The target is D,D-heptose 1,7-bisphosphate phosphatase from Halobacillus. Its binding site lies near the C-terminal end of the sequence shown, where a helix runs through a loop into a short strand.

Target sequence: MRAVFIDRDGTLGGSDQIEYPGEFTLYKGVEEHIRKLKDSGFLLFSFTNQPGISEGRCSKEQFRKELLGFGMDDVYLCPHKPSDQCECRKPATGMIEEACYDYHLKLNECIVIGDRLKDMEAGKRAGCKRILVRTGGGEEALRELERNQEVVFIHYVAIDINDAIQWLLRSL

Starting design, a 67-residue minibinder: NSDEERAEELLRQIEKAITDFPENLAELLEDGQRAAIELQIAQFISAMRYLIREYRLAVGRARGGSR

Predicted structure:
């Protein structure tokens, strides 16, 4: 099975502010590109850090309903604050590992798409291919990667999620 | 002694980074994306600057501790 792990905030949509279900807006064209990627045979999973859940600001079910509504095949959420020292919050790999167990994935055939260094680090640690988008925090992540003490290999640097999906479809 | 072991480990990391760099570039050249290639080059330079600085510090400590 081949899967794509797609971050939510700054990758699928959003703004400079924290946006919960009901206020979150997809970037233009994302729904069409998600459909194309699914039609090509990829499973699509959300993998998102959402500490607002543990803070009582929103529920797992609200995020899940939203992300399934965008066309994700399944949703992986970390509800924890950084101080909770969990195994699921990116850059830890717990969400990817859970999906791997659930769907019997070959992680070296899976892809991570995100806009933050922690997305790329989670992908590296799990053995997935990595696409960095320039939307959201992506330009800051590029600068962080350029100054990093370790190399985090990036397979494609995409203008946005739609460009990332087009690249994946071409690279089949 | 501990500083000598750290210096040797840093040198191994430098040698590995040098070995890995052309292999990483070869993979990216197959896919042809300039931005990813530029990022790989920038990351290599940054990692090398860090490792060389840490190596010099470890050697300096070993000399100071040895004399």
């Amino acid at each position: 099975m081949r899967a794509v792990f797609i971050d939510r905030d700054g990758t699928l949509g959003g703004s400079d502010q924290i946006e919960y279900p009901g206020e979150f807006t997809l970037y233009k064209g994302v729904e069409e590109h998600i459909r194309k990627l699914k039609d090509s045979g990829f499973l699509l999973f959300s993998f998102t850090n959402q500490p607002g859940i543990s803070e009582g600001r929103c529920s797992k079910e609200q995020f899940r309903k939203e992300l399934l509504g965008f066309g994700m095949d399944d949703v992986y959420l970390c509800p924890h604050k950084p101080s909770d020292q969990c195994e699921c919050r990116k850059p830890a790999t717990g969400m990817i590992e859970e999906a791997c167990y659930d769907y019997h994935l070959k992680l070296n055939e899976c892809i991570v798409i995100g806009d933050r260094l922690k997305d790329m680090e989670a992908g590296k640690r799990a053995g997935c291919k990595r696409i960095l988008v320039r939307t959201g925090g992506g330009e800051e992540a590029l600068r962080e990667l350029e100054r990093n003490q370790e190399v985090v290999f990036i397979h494609y640097v995409a203008i946005d999620i739609n460009d990332a999906i087009q690249w994946l479809l071409r690279s089949l | 002694n501990s500083d000598e072991e750290r210096a040797e480990e840093l040198l191994r990391q430098i040698e590995k980074a040098i070995t890995d760099f052309p292999e990483n570039l070869a993979e990216l050249l197959e896919d042809g994306q300039r931005a990813a290639i530029e990022l790989q080059i920038a990351q290599f330079i940054s990692a090398m600057r860090y490792l060389i600085r840490e190596y010099r510090l470890a050697v300096g400590r070993a000399r100071g501790g040895s004399r």

All effects on binding described here are estimated from modeled structures, and none has been tested in the laboratory.

The binder's first helix rests against target F153 and H155, its connecting loop meets the strand at Y156 and V157, and its second helix follows the target from L142 into the loop. Each candidate mutates the current lead, the best binder so far, and replaces it only if predicted to be better.

The first candidate changes R to E at position 34 and L to K at position 57, two second-helix sites without lasting target contact. The calculation favors the pair, which is carried forward. Neither new residue engages the target, so contacts do not explain the gain, and neither mutation can be credited alone.

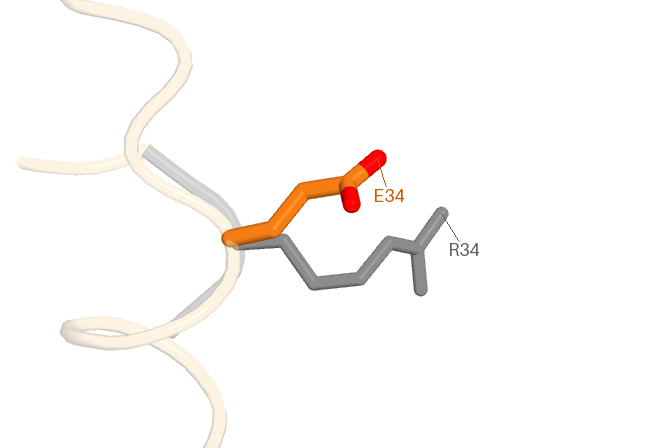
R to E at position 34 and L to K at position 57, with old side chains gray, new ones orange, and no target residue (blue in other close-ups) near enough to draw. The close-ups each come from a single predicted structure, whose polar contacts are dashed; some don't hold up in repeat predictions, and the text doesn't count them.

Next comes L to Y at position 39, where leucine nestles among target L142, L145, E146 and I154. This mutation is expected to reduce affinity sharply. The model finds no reliable binding arrangement, plausibly because tyrosine is too bulky and polar for this mostly aliphatic patch.

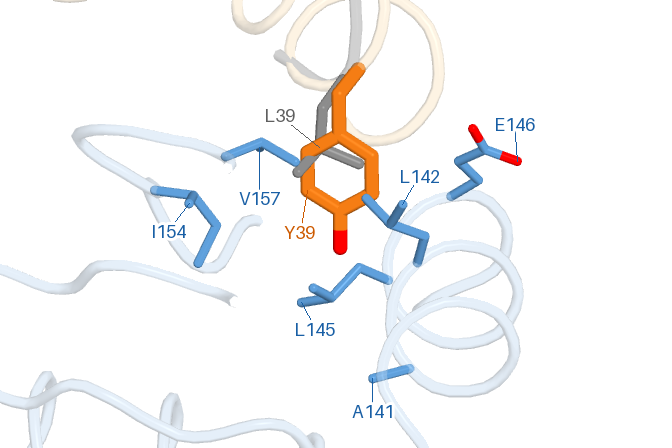
L to Y at position 39, overlaid on the lead's pose near target L142, L145, E146 and I154.

Changing Q to E at position 43 alters a residue that touches target L145 and V151 and hydrogen bonds to the V152 backbone. The calculation strongly disfavors it, and the binder's placement becomes uncertain. Glutamate has nearly the same shape, but it adds a charge and cannot donate a hydrogen bond, which suggests that the amide matters.

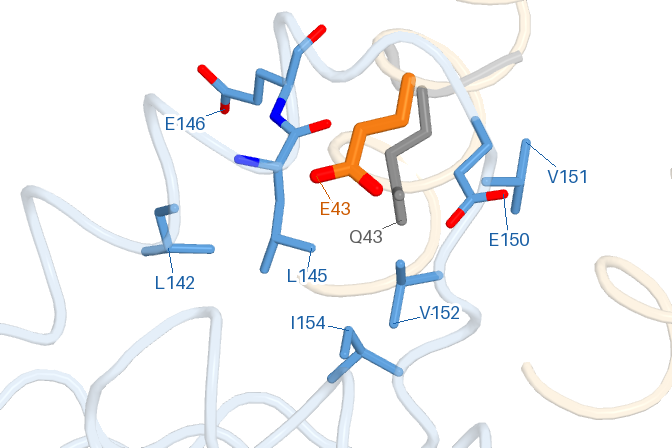
Q to E at position 43, overlaid on the lead's pose near target L145, V151 and V152.

With S to T at position 46, the residue replaced hydrogen bonds to the backbone of target E146, R147 and N148. Predicted affinity is essentially unchanged, and serine stays. Threonine keeps only the bond to E146 while resting against E146 and R147, so added packing may offset the lost bonds.

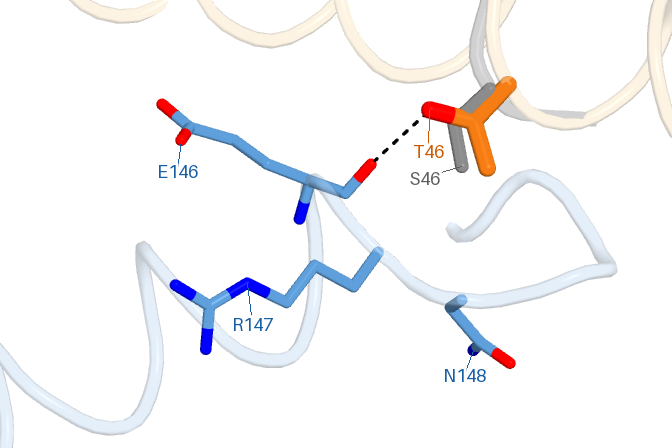
S to T at position 46, beside target E146, R147 and N148.

Another candidate combines A to S at position 36 with Y to F at position 50. The alanine grazes target I154, H155 and V157, and the tyrosine leans on Q149. Together the mutations are heavily disfavored by the calculation, and no dependable complex emerges. A hydroxyl gained near nonpolar groups or one lost near Q149 could be responsible; this candidate cannot separate them.

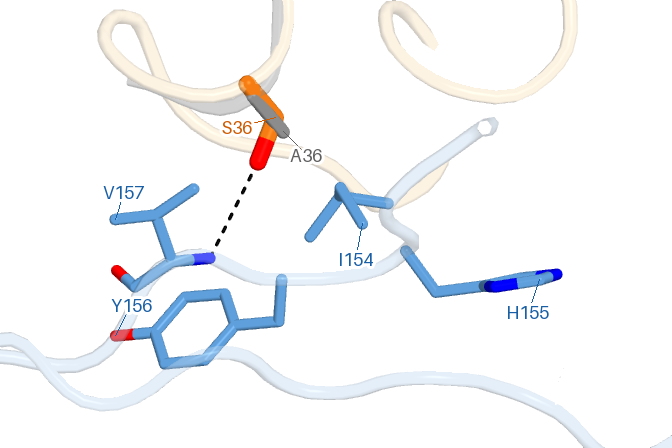
A to S at position 36, beside target I154, H155, Y156 and V157.

In the binder's loop, Q to W at position 33 replaces a glutamine lying against target Y156. A large drop in affinity is expected. The model cannot place this binder with confidence, perhaps because the loop needs a slim, neutral, polar side chain to settle beside the strand.

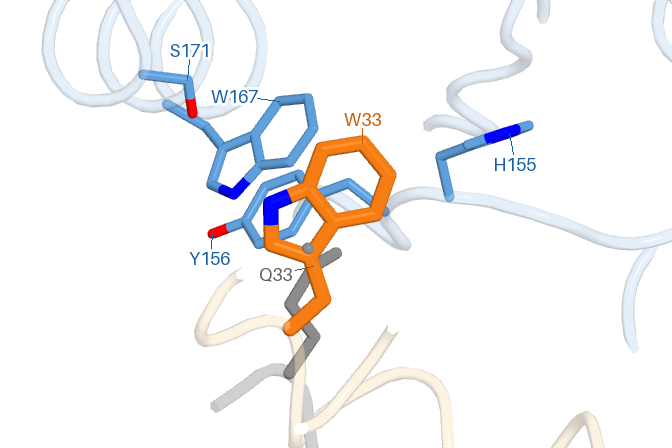
Q to W at position 33, overlaid on the lead's pose near target H155, Y156 and W167.

L to Y at position 39 now appears with Q to I at position 40. The leucine occupies the patch around target L142 and I154, while the glutamine only brushes V151 and F153. This combination is strongly disfavored by the calculation and yields no trustworthy structure. Tyrosine at 39 was enough to do that alone, so little is learned about isoleucine.

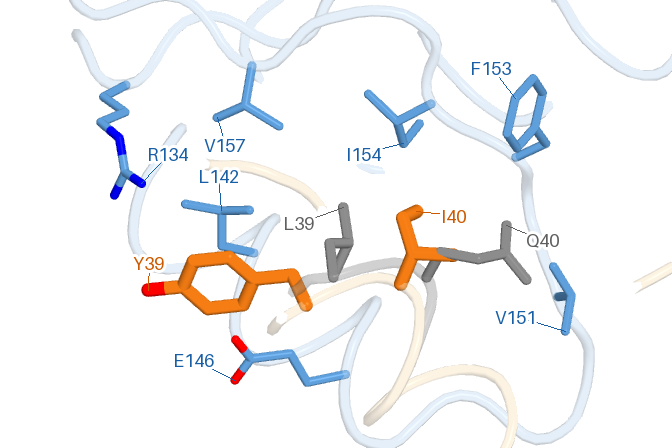
L to Y at position 39 and Q to I at position 40, overlaid on the lead's pose near target L142, V151, F153 and I154.

The next candidate changes L to M at position 28, which contacts target F153 and H155, and Q to K at position 33, which contacts Y156. The pair is expected to reduce affinity greatly, and its binding mode is unresolved. Methionine's flexibility, lysine's charge or both may contribute.

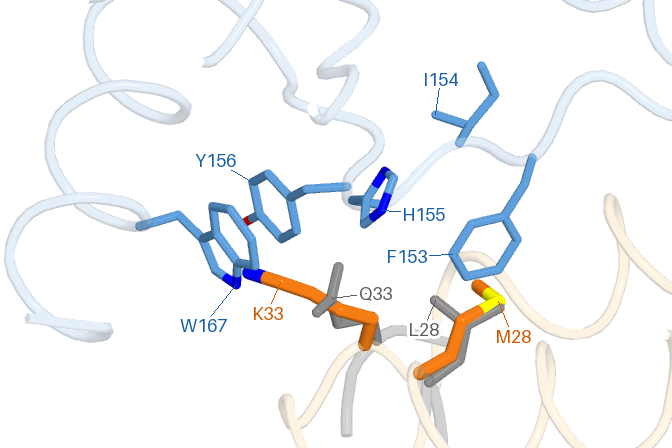
L to M at position 28 and Q to K at position 33, overlaid on the lead's pose near target F153, H155 and Y156.

Q to L at position 33 and A to V at position 36 replace the glutamine on target Y156 and the alanine skimming I154, H155 and V157. The calculation disfavors this candidate by a wide margin, with no convincing fit. Valine may crowd the strand, or the loop may miss its glutamine, as in the earlier changes at 33.

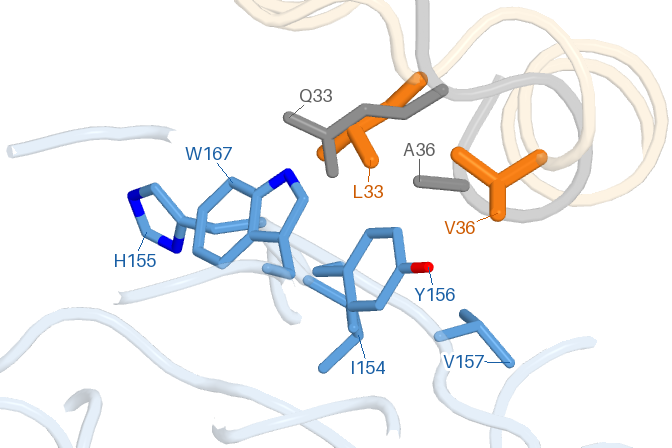
Q to L at position 33 and A to V at position 36, overlaid on the lead's pose near target I154, H155, Y156 and V157.

Consider Q to Y at position 40, where glutamine scarcely reaches target V151 and F153. This mutation is expected to enhance affinity and joins the current lead. Tyrosine now lies against both residues, and its broad ring probably covers nonpolar surface that glutamine left open.

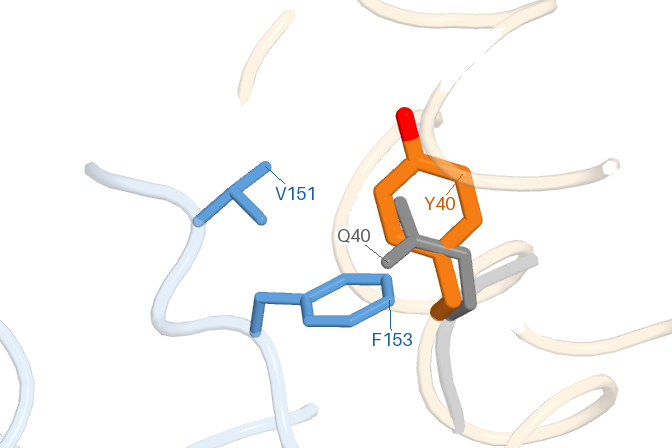
Q to Y at position 40, beside target V151 and F153.

On this background, L to Y at position 39 is tried again, the leucine still contacting target L142, L145, E146 and I154. The calculation strongly disfavors it and again gives no credible placement. The new neighbor apparently does nothing to accommodate a ring here.

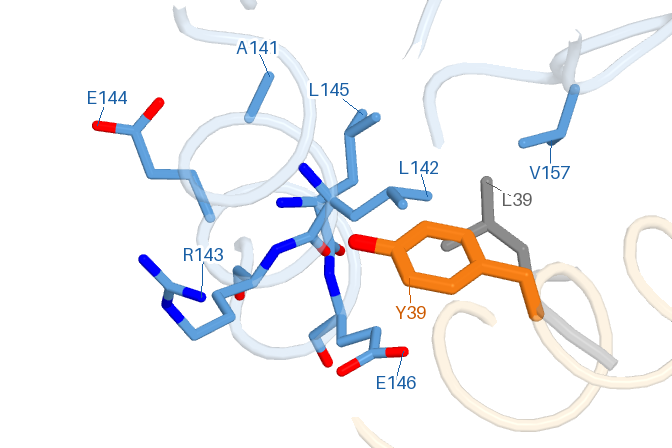
L to Y at position 39, overlaid on the lead's pose near target A141, L142, L145 and E146.

In the first helix, D to T at position 31 replaces an aspartate that both touches and hydrogen bonds to target W167. The candidate is favored by the calculation and becomes the current lead. Threonine keeps the contact without the hydrogen bond, and binder Q33 gains packing against target V157. Shedding a charge at the interface, or seating the loop better, may outweigh the lost bond.

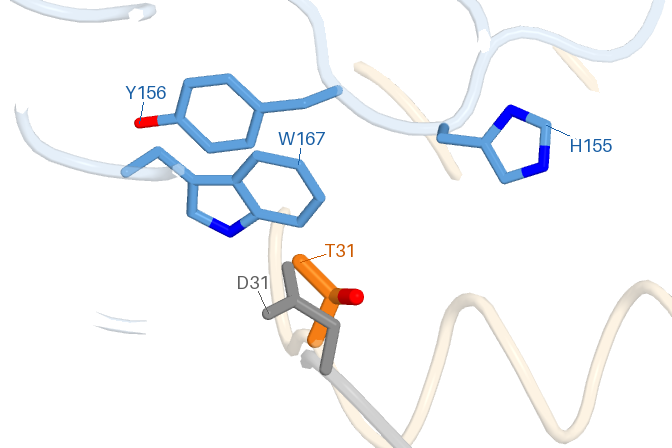
D to T at position 31, beside target H155, Y156 and W167.

L to R at position 39 exchanges the leucine between target L142, L145, E146 and I154 for arginine. Affinity is expected to fall steeply. No well-defined complex results, consistent with a patch that suits a compact hydrocarbon better than a long, charged side chain.

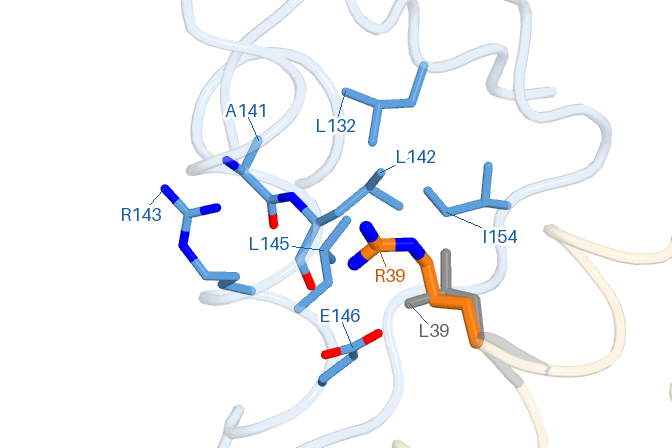
L to R at position 39, overlaid on the lead's pose near target L142, L145, E146 and I154.

Q to I at position 43 revisits the glutamine that meets target L145 and V151 and bonds to the V152 backbone. It is heavily disfavored by the calculation. Isoleucine retains the packing but loses the hydrogen bond. Binder L28 gains contact with target H155, while binder A35 loses V157 and binder S46 loses both its bond and its packing with R147. As with glutamate, the missing hydrogen bond donor is a likely cause.

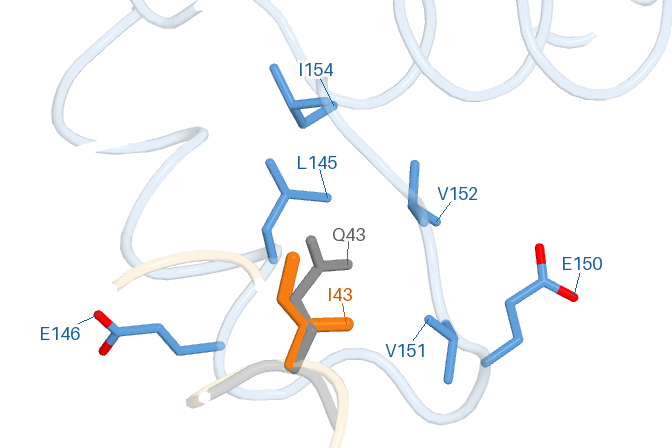
Q to I at position 43, beside target L145, V151 and V152.

Two tyrosines change together in Y to I at position 40 and Y to T at position 50; the first covers target V151 and F153, the second Q149. The mutations are expected to reduce affinity substantially. I40 hardly reaches its partners, although T50 still meets Q149. Binder T31 and A47 also lose contact with target W167 and E150, respectively. Losing the ring at 40 is a plausible cause, but threonine may share the blame.

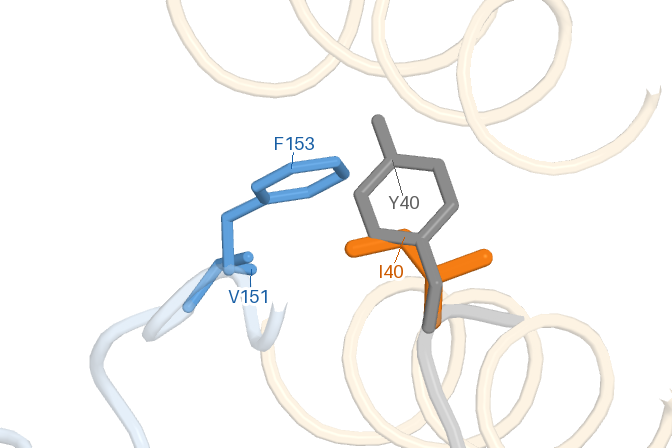
Y to I at position 40, beside target V151 and F153.

Y to F at position 50, by itself, removes the hydroxyl from the ring resting on target Q149. The calculation shows no clear preference, so tyrosine remains. Phenylalanine keeps the contact, implying that the hydroxyl is dispensable. This points to serine at 36 as the likelier problem in the earlier pair, although the lead has since changed.

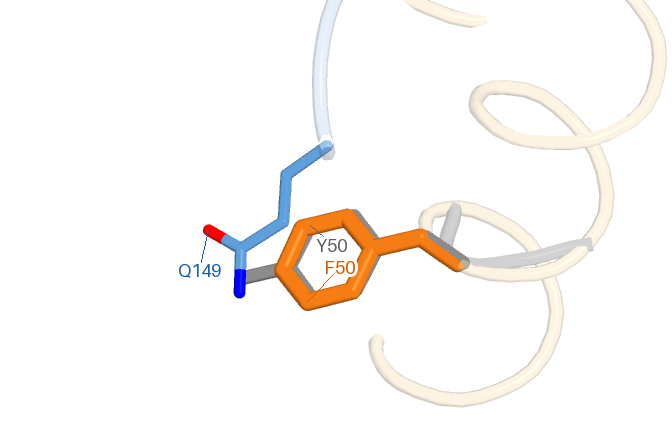
Y to F at position 50, beside target Q149.

L to E at position 39 and Y to L at position 50 replace the leucine among target L142, L145, E146 and I154 and the ring on Q149. The calculation strongly disfavors the pair and leaves the binder's position in doubt. Glutamate would put a negative charge among nonpolar groups and near E146, a likely penalty, though the change at 50 may add to it.

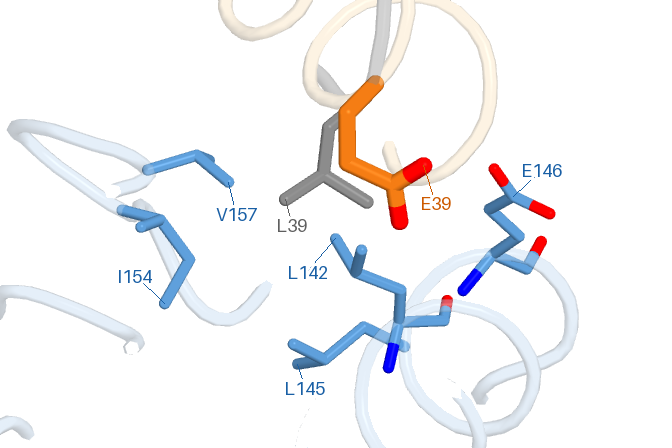
L to E at position 39, overlaid on the lead's pose near target L142, L145, E146 and I154.

The best design overall carries D to T at position 31, R to E at position 34, Q to Y at position 40 and L to K at position 57. The calculation favors it greatly over the starting design and models its interface with confidence.

Final sequence: NSDEERAEELLRQIEKAITDFPENLAELLETGQEAAIELYIAQFISAMRYLIREYRKAVGRARGGSR

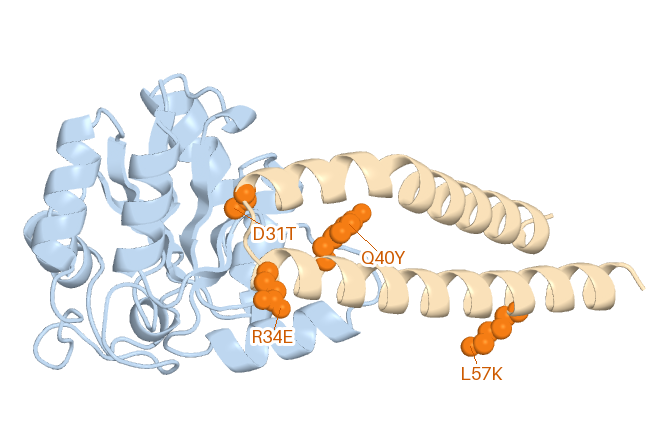
The final complex, with the target pale blue, the binder pale orange and side chains that differ from the start as orange spheres.

Against this target, the predictions favor a binder that combines fitted nonpolar packing with hydrogen bonds to the target's backbone. On the second helix, that means leucine at 39 against target L142, L145 and I154, tyrosine at 40 over V151 and F153, and glutamine at 43 bonding to V152. Position 46 accepts either serine or threonine, and position 50 either tyrosine or phenylalanine. Near the binder's loop, threonine is preferred to aspartate at 31, against target W167, and glutamine is best kept at 33, beside Y156 and V157. Binder E34 and K57 are favored as a pair, without steady target contact.

The predictions argue against tyrosine or charged residues at 39, losing the amide at 43, and tryptophan at 33. With less certainty, because the evidence comes from paired mutations, they also discourage lysine or leucine at 33, enlarging alanine at 36, and trading the ring at 40 for isoleucine.